# A nanobody against a Pseudomonas thioesterase

The target was a thioesterase from an unclassified Pseudomonas, possibly one domain of a larger protein. The site spanned several strands, a helix and neighboring loops. All structures and binding effects described here were inferred by computation, and none was observed experimentally.

Target sequence: MDRNTFTPEQIIEASEALIHRRPIIVRRQVRWGDCDPAQVVYTPRFAEYAVAAAAFFFDDVFGKAFIARRADKSFGYPLRALSFEFEKSLTPHELFDMRVEVSAIRSRTFELTITGLRLDGEVAFRCLFVPICIAVDERRALPLPAEVRTALEEYMAECTTA

Starting nanobody: QVQLVESGGGLVQPRGSLRLSCAASGFTLSDYAMSWYRQAPGKEREMVSTILGSGRPTNYSDSVKGRFTISRDNAKNTVYLHMNSLKPEDTAVYYCNALGMLNPPWGQGTQVTVSS

Co-folded model of the target and the binder:
Amino acid sequence: MDRNTFTPEQIIEASEALIHRRPIIVRRQVRWGDCDPAQVVYTPRFAEYAVAAAAFFFDDVFGKAFIARRADKSFGYPLRALSFEFEKSLTPHELFDMRVEVSAIRSRTFELTITGLRLDGEVAFRCLFVPICIAVDERRALPLPAEVRTALEEYMAECTTA
Amino acid sequence: QVQLVESGGGLVQPRGSLRLSCAASGFTLSDYAMSWYRQAPGKEREMVSTILGSGRPTNYSDSVKGRFTISRDNAKNTVYLHMNSLKPEDTAVYYCNALGMLNPPWGQGTQVTVSS
């Protein structure tokens, strides 16, 4: 292999990894570039952390269902709402986990609760992450497809059998 | 104000039955999966059973399988736990709560005591 060529897996391992599947837990390292001069994570960076954790969740939980709908590309799942409660600071080089749970399934939206955990077990932040199903061309809300609803329910069920 | 109120507990003889109720106010139960938990004296709270918003039961702990049935009536915003063949080891305070809710509203619980 040419040392100047990287595989996607090598790039993905740079700062974060999926470490558990039911519930989805993503481990991430705080980078200096994430931090402000006080050496704690700059507040807008938490949105990027939550989006990254949600991406691992979507890929693992919705794989086949999302693949089928992505081929069509007529539906999308943009965020309707994103909110944070901050408990503890995160500092440069610190490892922390993001645990993704499904909290609610509604007609056109669903809710994820993403909990940022320091490795000592303390909560650093709690995030409410609310995607909405839309028709991409019309930007109009649609009912959640049955296969998406089923995947969310199966995830919740599998998390309770731990 | 979001609130959960458990009721239906009491003193019962072994092999007896009870039905617990969990009434919710301030939020729509059908959006959430709901669980019953119990906490015996000196022990940690443990999950007993879970039901999805759709009404499908998803889990029963091994200690209660075949004896307990979880159900919900979304029109009444209420979850039930029907408990049969009760044993002294079922003695605990029983609580209900929503899975994954950001700020879950624990209630006072309802005491179940099974005489030995």

Residues are numbered sequentially along each chain, not by an antibody scheme. At the start, the binder's CDR1 met target residues 103 to 106, CDR2 lay along the helix bearing Glu153 and the loop at Thr160, and CDR3 reached Glu85, Thr113 and Arg126. Each candidate was made from the incumbent, the best design so far, and compared with it.

## 1. Leu102Arg

The binder's Leu102, in CDR3, rested against target Arg126. With Leu102Arg, the complex was predicted to be more stable, and this candidate became the incumbent.

The arginine formed a salt bridge with target Glu85, hydrogen-bonded to Ser83 and the backbones of Ser83 and Arg126, and touched Thr113. Its guanidinium group, which combines positive charge with several hydrogen-bond donors, probably suited this polar patch better than a hydrocarbon did.

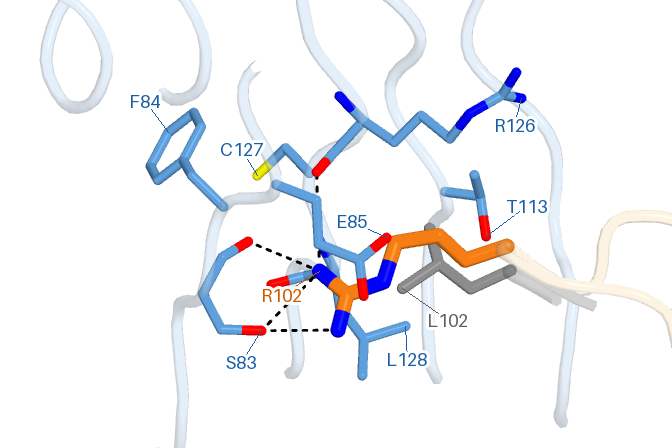
Leu102Arg near target Ser83, Glu85 and Arg126, with the old side chain gray, the new one orange and target residues blue. The close-ups each come from a single predicted structure, whose polar contacts are dashed; only those that persist from model to model count as bonds in the text.

## 2. Pro57Ile

The binder's Pro57, in CDR2, had no lasting contact with the target. Pro57Ile greatly weakened predicted binding and was discarded.

No reliable pose emerged, so contacts could not explain the loss. Proline restricts the backbone and may have held CDR2 in shape.

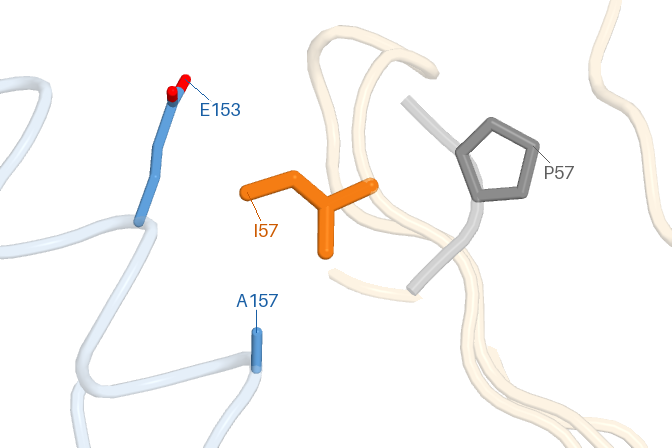
Pro57Ile with target Glu153 and Ala157.

## 3. Tyr32Phe + Arg102Lys

In the binder's CDR1, Tyr32 lay against target Ser103 and Ala104 and hydrogen-bonded to Arg106, while Arg102 held its network around target Glu85. Put simply, the pair made the modelled binder stick far less tightly, and it was rejected.

Phenylalanine kept the packing but lacked the hydroxyl for the hydrogen bond. Lysine kept the salt bridge but lost the bonds to target Ser83 and the Arg126 backbone. Either loss could have mattered.

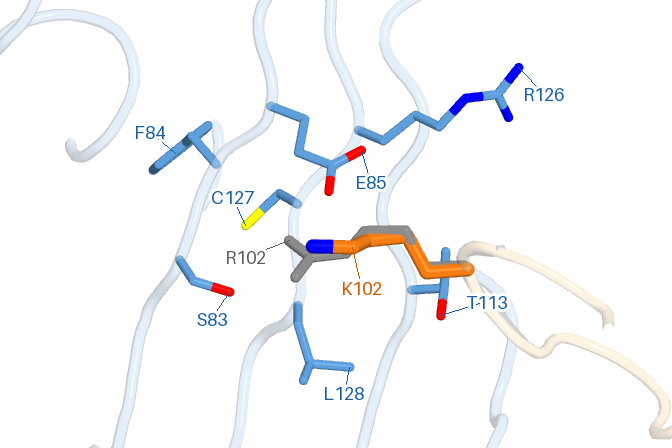
Arg102Lys near target Ser83, Glu85 and Arg126.

## 4. Thr58Arg + Arg102Leu

The binder's Thr58, in CDR2, touched target Ala157, and Arg102 paired with target Glu85. When evaluated, the combination badly hurt predicted binding, and the incumbent stayed.

The candidate had no dependable placement. Restoring leucine presumably surrendered the earlier gain, but the starting design had docked with leucine, so the long, charged Arg58 may have added to the damage.

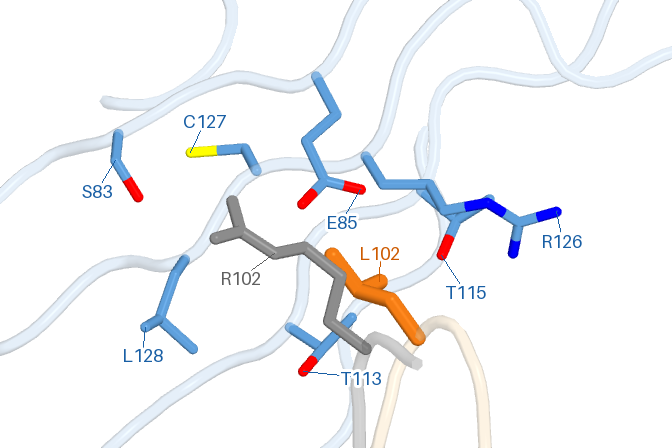
Arg102Leu, laid onto the incumbent's pose, near target Glu85, Thr113 and Arg126.

## 5. Arg102Lys

The binder's Arg102, bonded to target Ser83, Glu85 and Arg126, was now changed alone. The predicted effect was a large decrease in binding, so arginine remained.

The pose became uncertain, and this change by itself was enough for a loss like that of candidate 3. Positive charge apparently did not suffice, perhaps because lysine cannot reproduce arginine's flat array of donors.

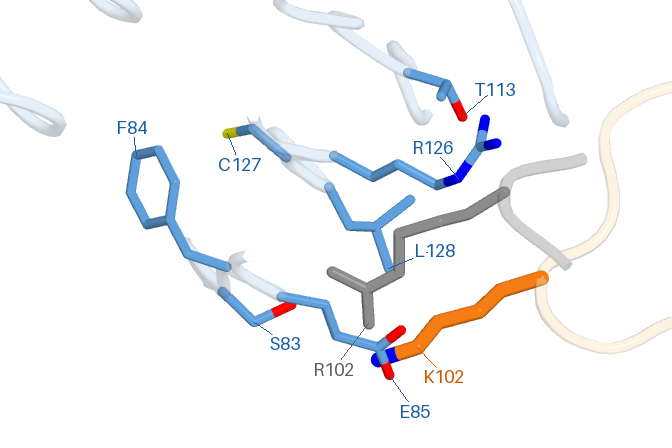
Arg102Lys beside target Ser83, Glu85, Thr113 and Arg126.

## 6. Leu52Val

The binder's Leu52, in CDR2, leaned on Glu153 of the target helix. With valine there, the complex was expected to be far less stable, and the change was dropped.

No trustworthy pose was found. Valine is shorter and branches close to the backbone, so it may have failed to reach the helix.

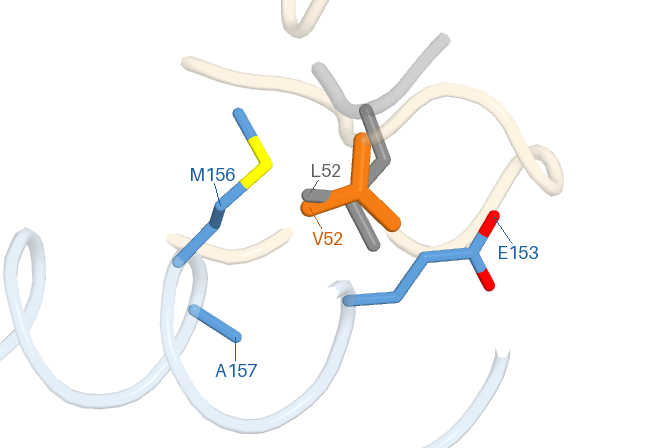
Leu52Val facing target Glu153, Met156 and Ala157.

## 7. Asp31Tyr

The binder's Asp31, in CDR1, made a salt bridge with target Arg106 and a backbone-to-backbone hydrogen bond with Ile105. Asp31Tyr sharply weakened computed binding and was not kept.

Tyrosine preserved the backbone bond and still touched Arg106, but the salt bridge vanished, as did binder contacts with target Thr113, Met156 and Thr160. The charge pair probably helped seat the whole nanobody.

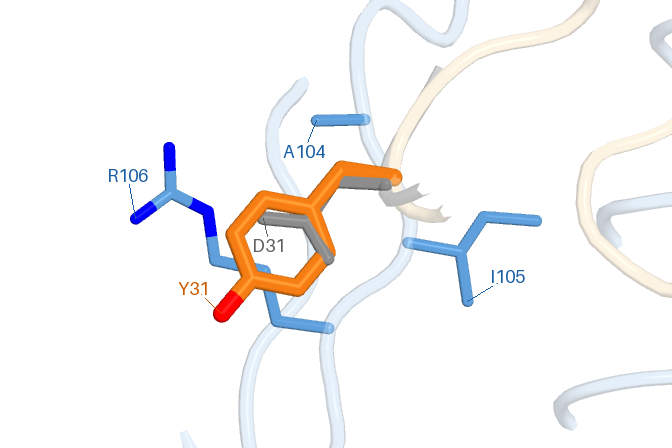
Asp31Tyr beside target Ala104, Ile105 and Arg106.

## 8. Gly100Asn + Asn103Lys

In the binder's CDR3, Gly100 hydrogen-bonded through its backbone to target Thr113, and Asn103 hydrogen-bonded to target Glu85. Together, the changes were predicted to make the binder stick more tightly, giving a new incumbent.

Asn100 lay against target Glu101 and Ser103 and bonded to the Val102 backbone, while Lys103 formed a salt bridge with target Glu85. These gains apparently outweighed losses that included the binder's Arg102 bond to the target Ser83 backbone. Neither change was tested alone, so the credit could not be divided.

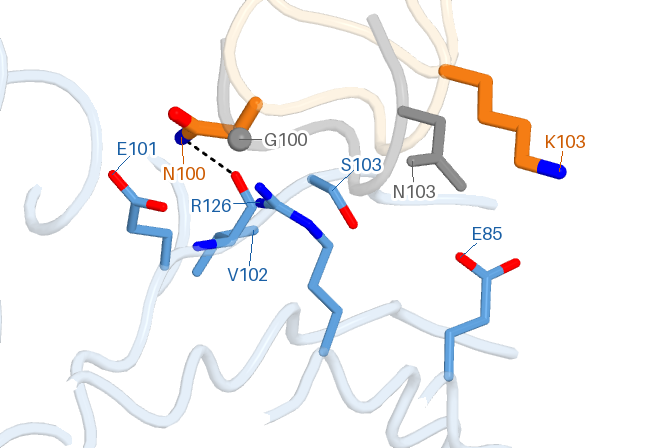
Gly100Asn + Asn103Lys near target Glu85, Glu101, Val102 and Ser103.

## 9. Ala33Phe

The binder's Ala33, in CDR1, only grazed target Met156. On evaluation, Ala33Phe severely hurt modelled binding and was set aside.

The candidate could not be placed with confidence. There may have been too little room for a rigid ring beside the helix.

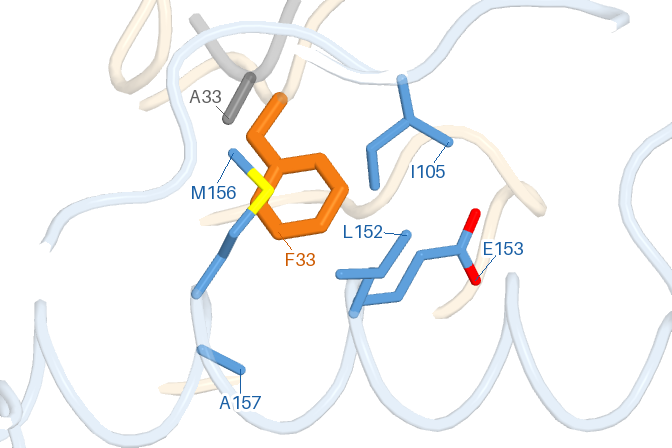
Ala33Phe near target Ile105, Glu153 and Met156.

## 10. Ser54Gly + Asn59Leu

In the binder's CDR2, Ser54 hydrogen-bonded to target Glu153, and Asn59 touched target Thr160 and bonded to its backbone. The result was a decrease in predicted binding, and the incumbent stood.

Glycine scarcely reached Glu153, and leucine lay against target Ala162 instead of Thr160. Both changes removed hydrogen bonds, which the new nonpolar contact seemingly could not replace.

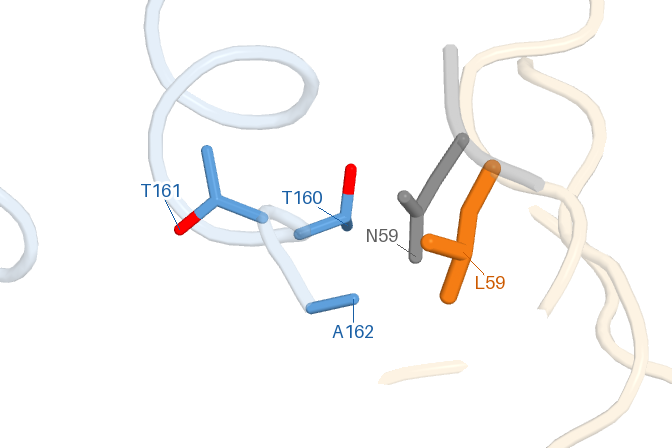
Asn59Leu beside target Thr160, Thr161 and Ala162.

## 11. Leu52Met

The binder's Leu52 still rested on target Glu153. Given methionine at this position, the complex was computed to be more stable, and the candidate became the incumbent.

Met52 spread across target Glu153, Met156 and Ala157. The binder's Asn59 gained a bond to the target Ala157 backbone and its framework Met47 touched Thr160, although its Arg56 lost a salt bridge with target Glu154. Taken with the valine result, this suggested that the helix rewarded a long, flexible, nonpolar side chain.

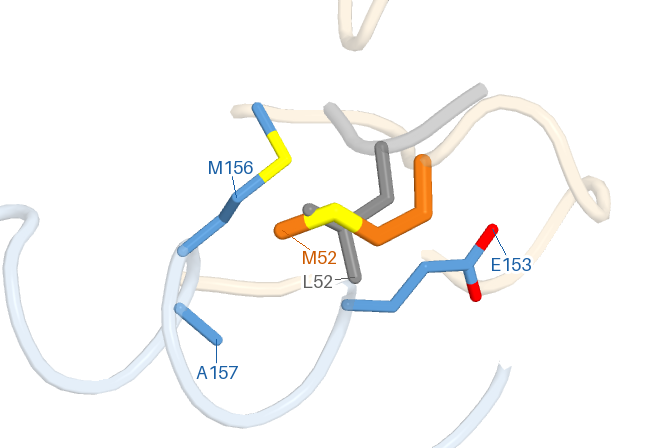
Leu52Met against target Glu153, Met156 and Ala157.

## 12. Thr50Ile + Thr58Ser

The binder's Thr50 and Thr58, both in CDR2, brushed target Thr160 and Ala157, respectively. The pair had essentially no effect on predicted binding and was not adopted.

Ile50 pressed on Thr160, while Ser58 remained marginal. The binder's Leu99 gained contact with target Met156, but its Tyr32 lost the bond to target Arg106 and its Asn59 no longer packed against Thr160. Gains and losses may have cancelled.

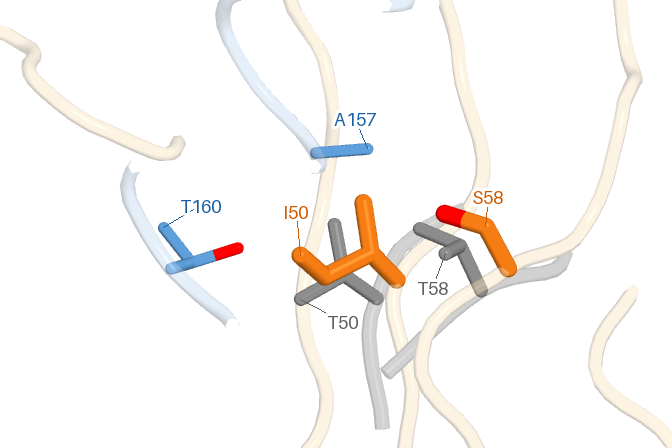
Thr50Ile + Thr58Ser near target Ala157 and Thr160.

## 13. Ser54Lys + Thr58Ile

The binder's Ser54 hydrogen-bonded to target Glu153, and its Thr58 lightly touched target Ala157. In short, the altered binder was expected to stick much less tightly, and it was rejected.

Lys54 gave up the Glu153 bonds and sat near the similarly charged target Arg149. Ile58 packed against target Ala157 and Thr160, but the binder's Met52 and Asn59 lost their hold on Ala157. Lost bonds and repulsion were plausible causes, though neither change was isolated.

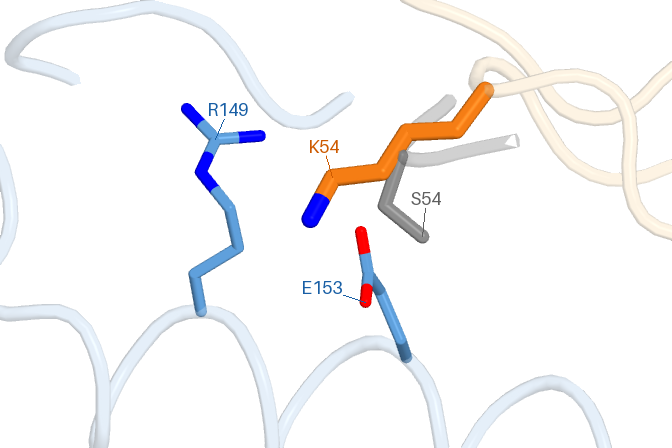
Ser54Lys near target Arg149 and Glu153.

## 14. Leu99Pro

The binder's Leu99, in CDR3, lay against target Thr160. Evaluation indicated that Leu99Pro hurt predicted binding, so leucine stayed.

Proline made no persistent contact, and the neighboring Asn100 left target Glu101 and Val102 for Met156. Proline probably both removed useful packing and redirected the loop.

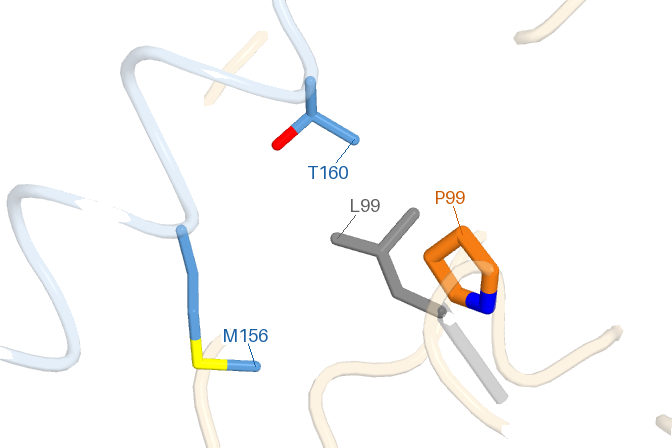
Leu99Pro near target Met156 and Thr160.

## 15. Thr50Tyr

The binder's Thr50 made only glancing contact with target Thr160. With Thr50Tyr, computed binding was about unchanged, and the incumbent was retained.

Tyrosine touched target Ala157, Thr160 and Ala162 and bonded to the Ala157 backbone. However, the binder's Asn59 lost its own bond to that backbone and its packing on Thr160. The ring seemed to take over existing interactions more than add to them.

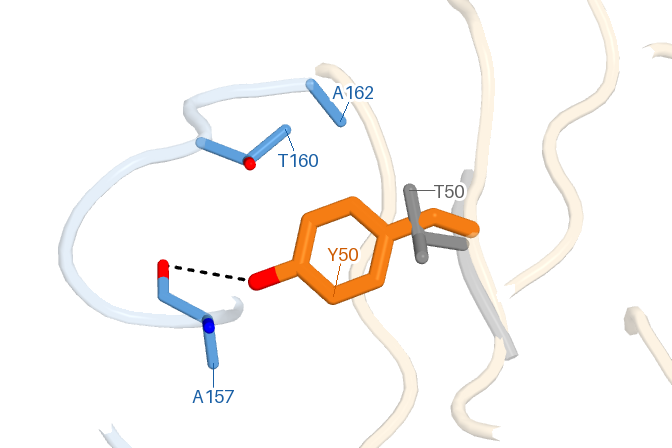
Thr50Tyr beside target Ala157, Thr160 and Ala162.

## 16. Tyr32Met

The binder's Tyr32 covered target Ser103 and Ala104 and hydrogen-bonded to Arg106. With methionine in its place, the complex was predicted to be far less stable, and the change was discarded.

No convincing pose remained. Methionine lacks both ring and hydroxyl. Since candidate 12 had lost the hydrogen bond without a net penalty, the ring's shape may also have mattered.

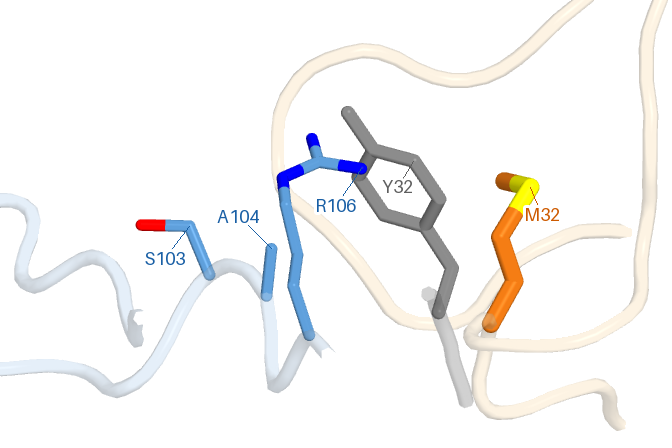
Tyr32Met near target Ser103, Ala104 and Arg106.

## What the predictions favored

The best design was candidate 11, carrying Leu52Met + Gly100Asn + Leu102Arg + Asn103Lys. It was predicted to bind far better than the starting nanobody, with a confidently modelled interface.

Final nanobody: QVQLVESGGGLVQPRGSLRLSCAASGFTLSDYAMSWYRQAPGKEREMVSTIMGSGRPTNYSDSVKGRFTISRDNAKNTVYLHMNSLKPEDTAVYYCNALNMRKPPWGQGTQVTVSS

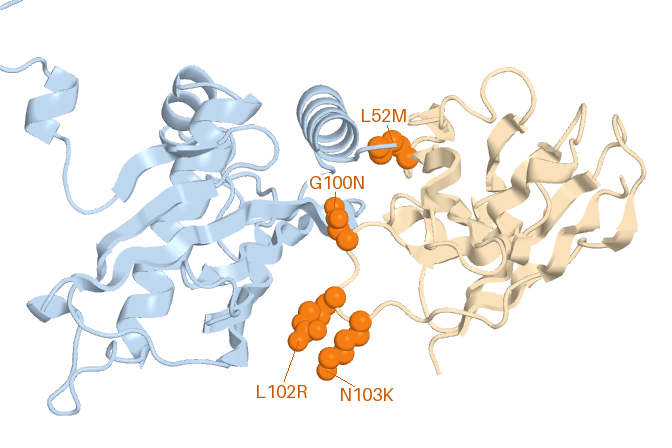
The final complex, with the target pale blue, the binder pale orange and side chains that differ from the start as orange spheres.

On the strand side, the predictions favored arginine at binder position 102, which in the final model paired with target Glu85 and Glu87 despite the nearby positive Arg126. They favored Asn100, against target residues 101 to 103, as a pair with Lys103, although the lysine's salt bridge was not a steady feature of the final model. Around target Arg106, they favored an acidic residue at binder position 31 and tyrosine at 32.

Along the helix and the following loop, they favored long, flexible Met52 and nonpolar Leu99 in the binder, with Ser54 and Asn59 supplying hydrogen bonds to target Glu153 and the backbones of Ala157 and Thr160. Extra bulk at binder position 50 brought no clear gain.

The binder changes to avoid were lysine at 102, loss of the charge at 31, methionine at 32, a large ring at 33, a shorter side chain at 52, isoleucine in place of Pro57, proline at 99 and, less certainly, a positive charge at 54 near target Arg149.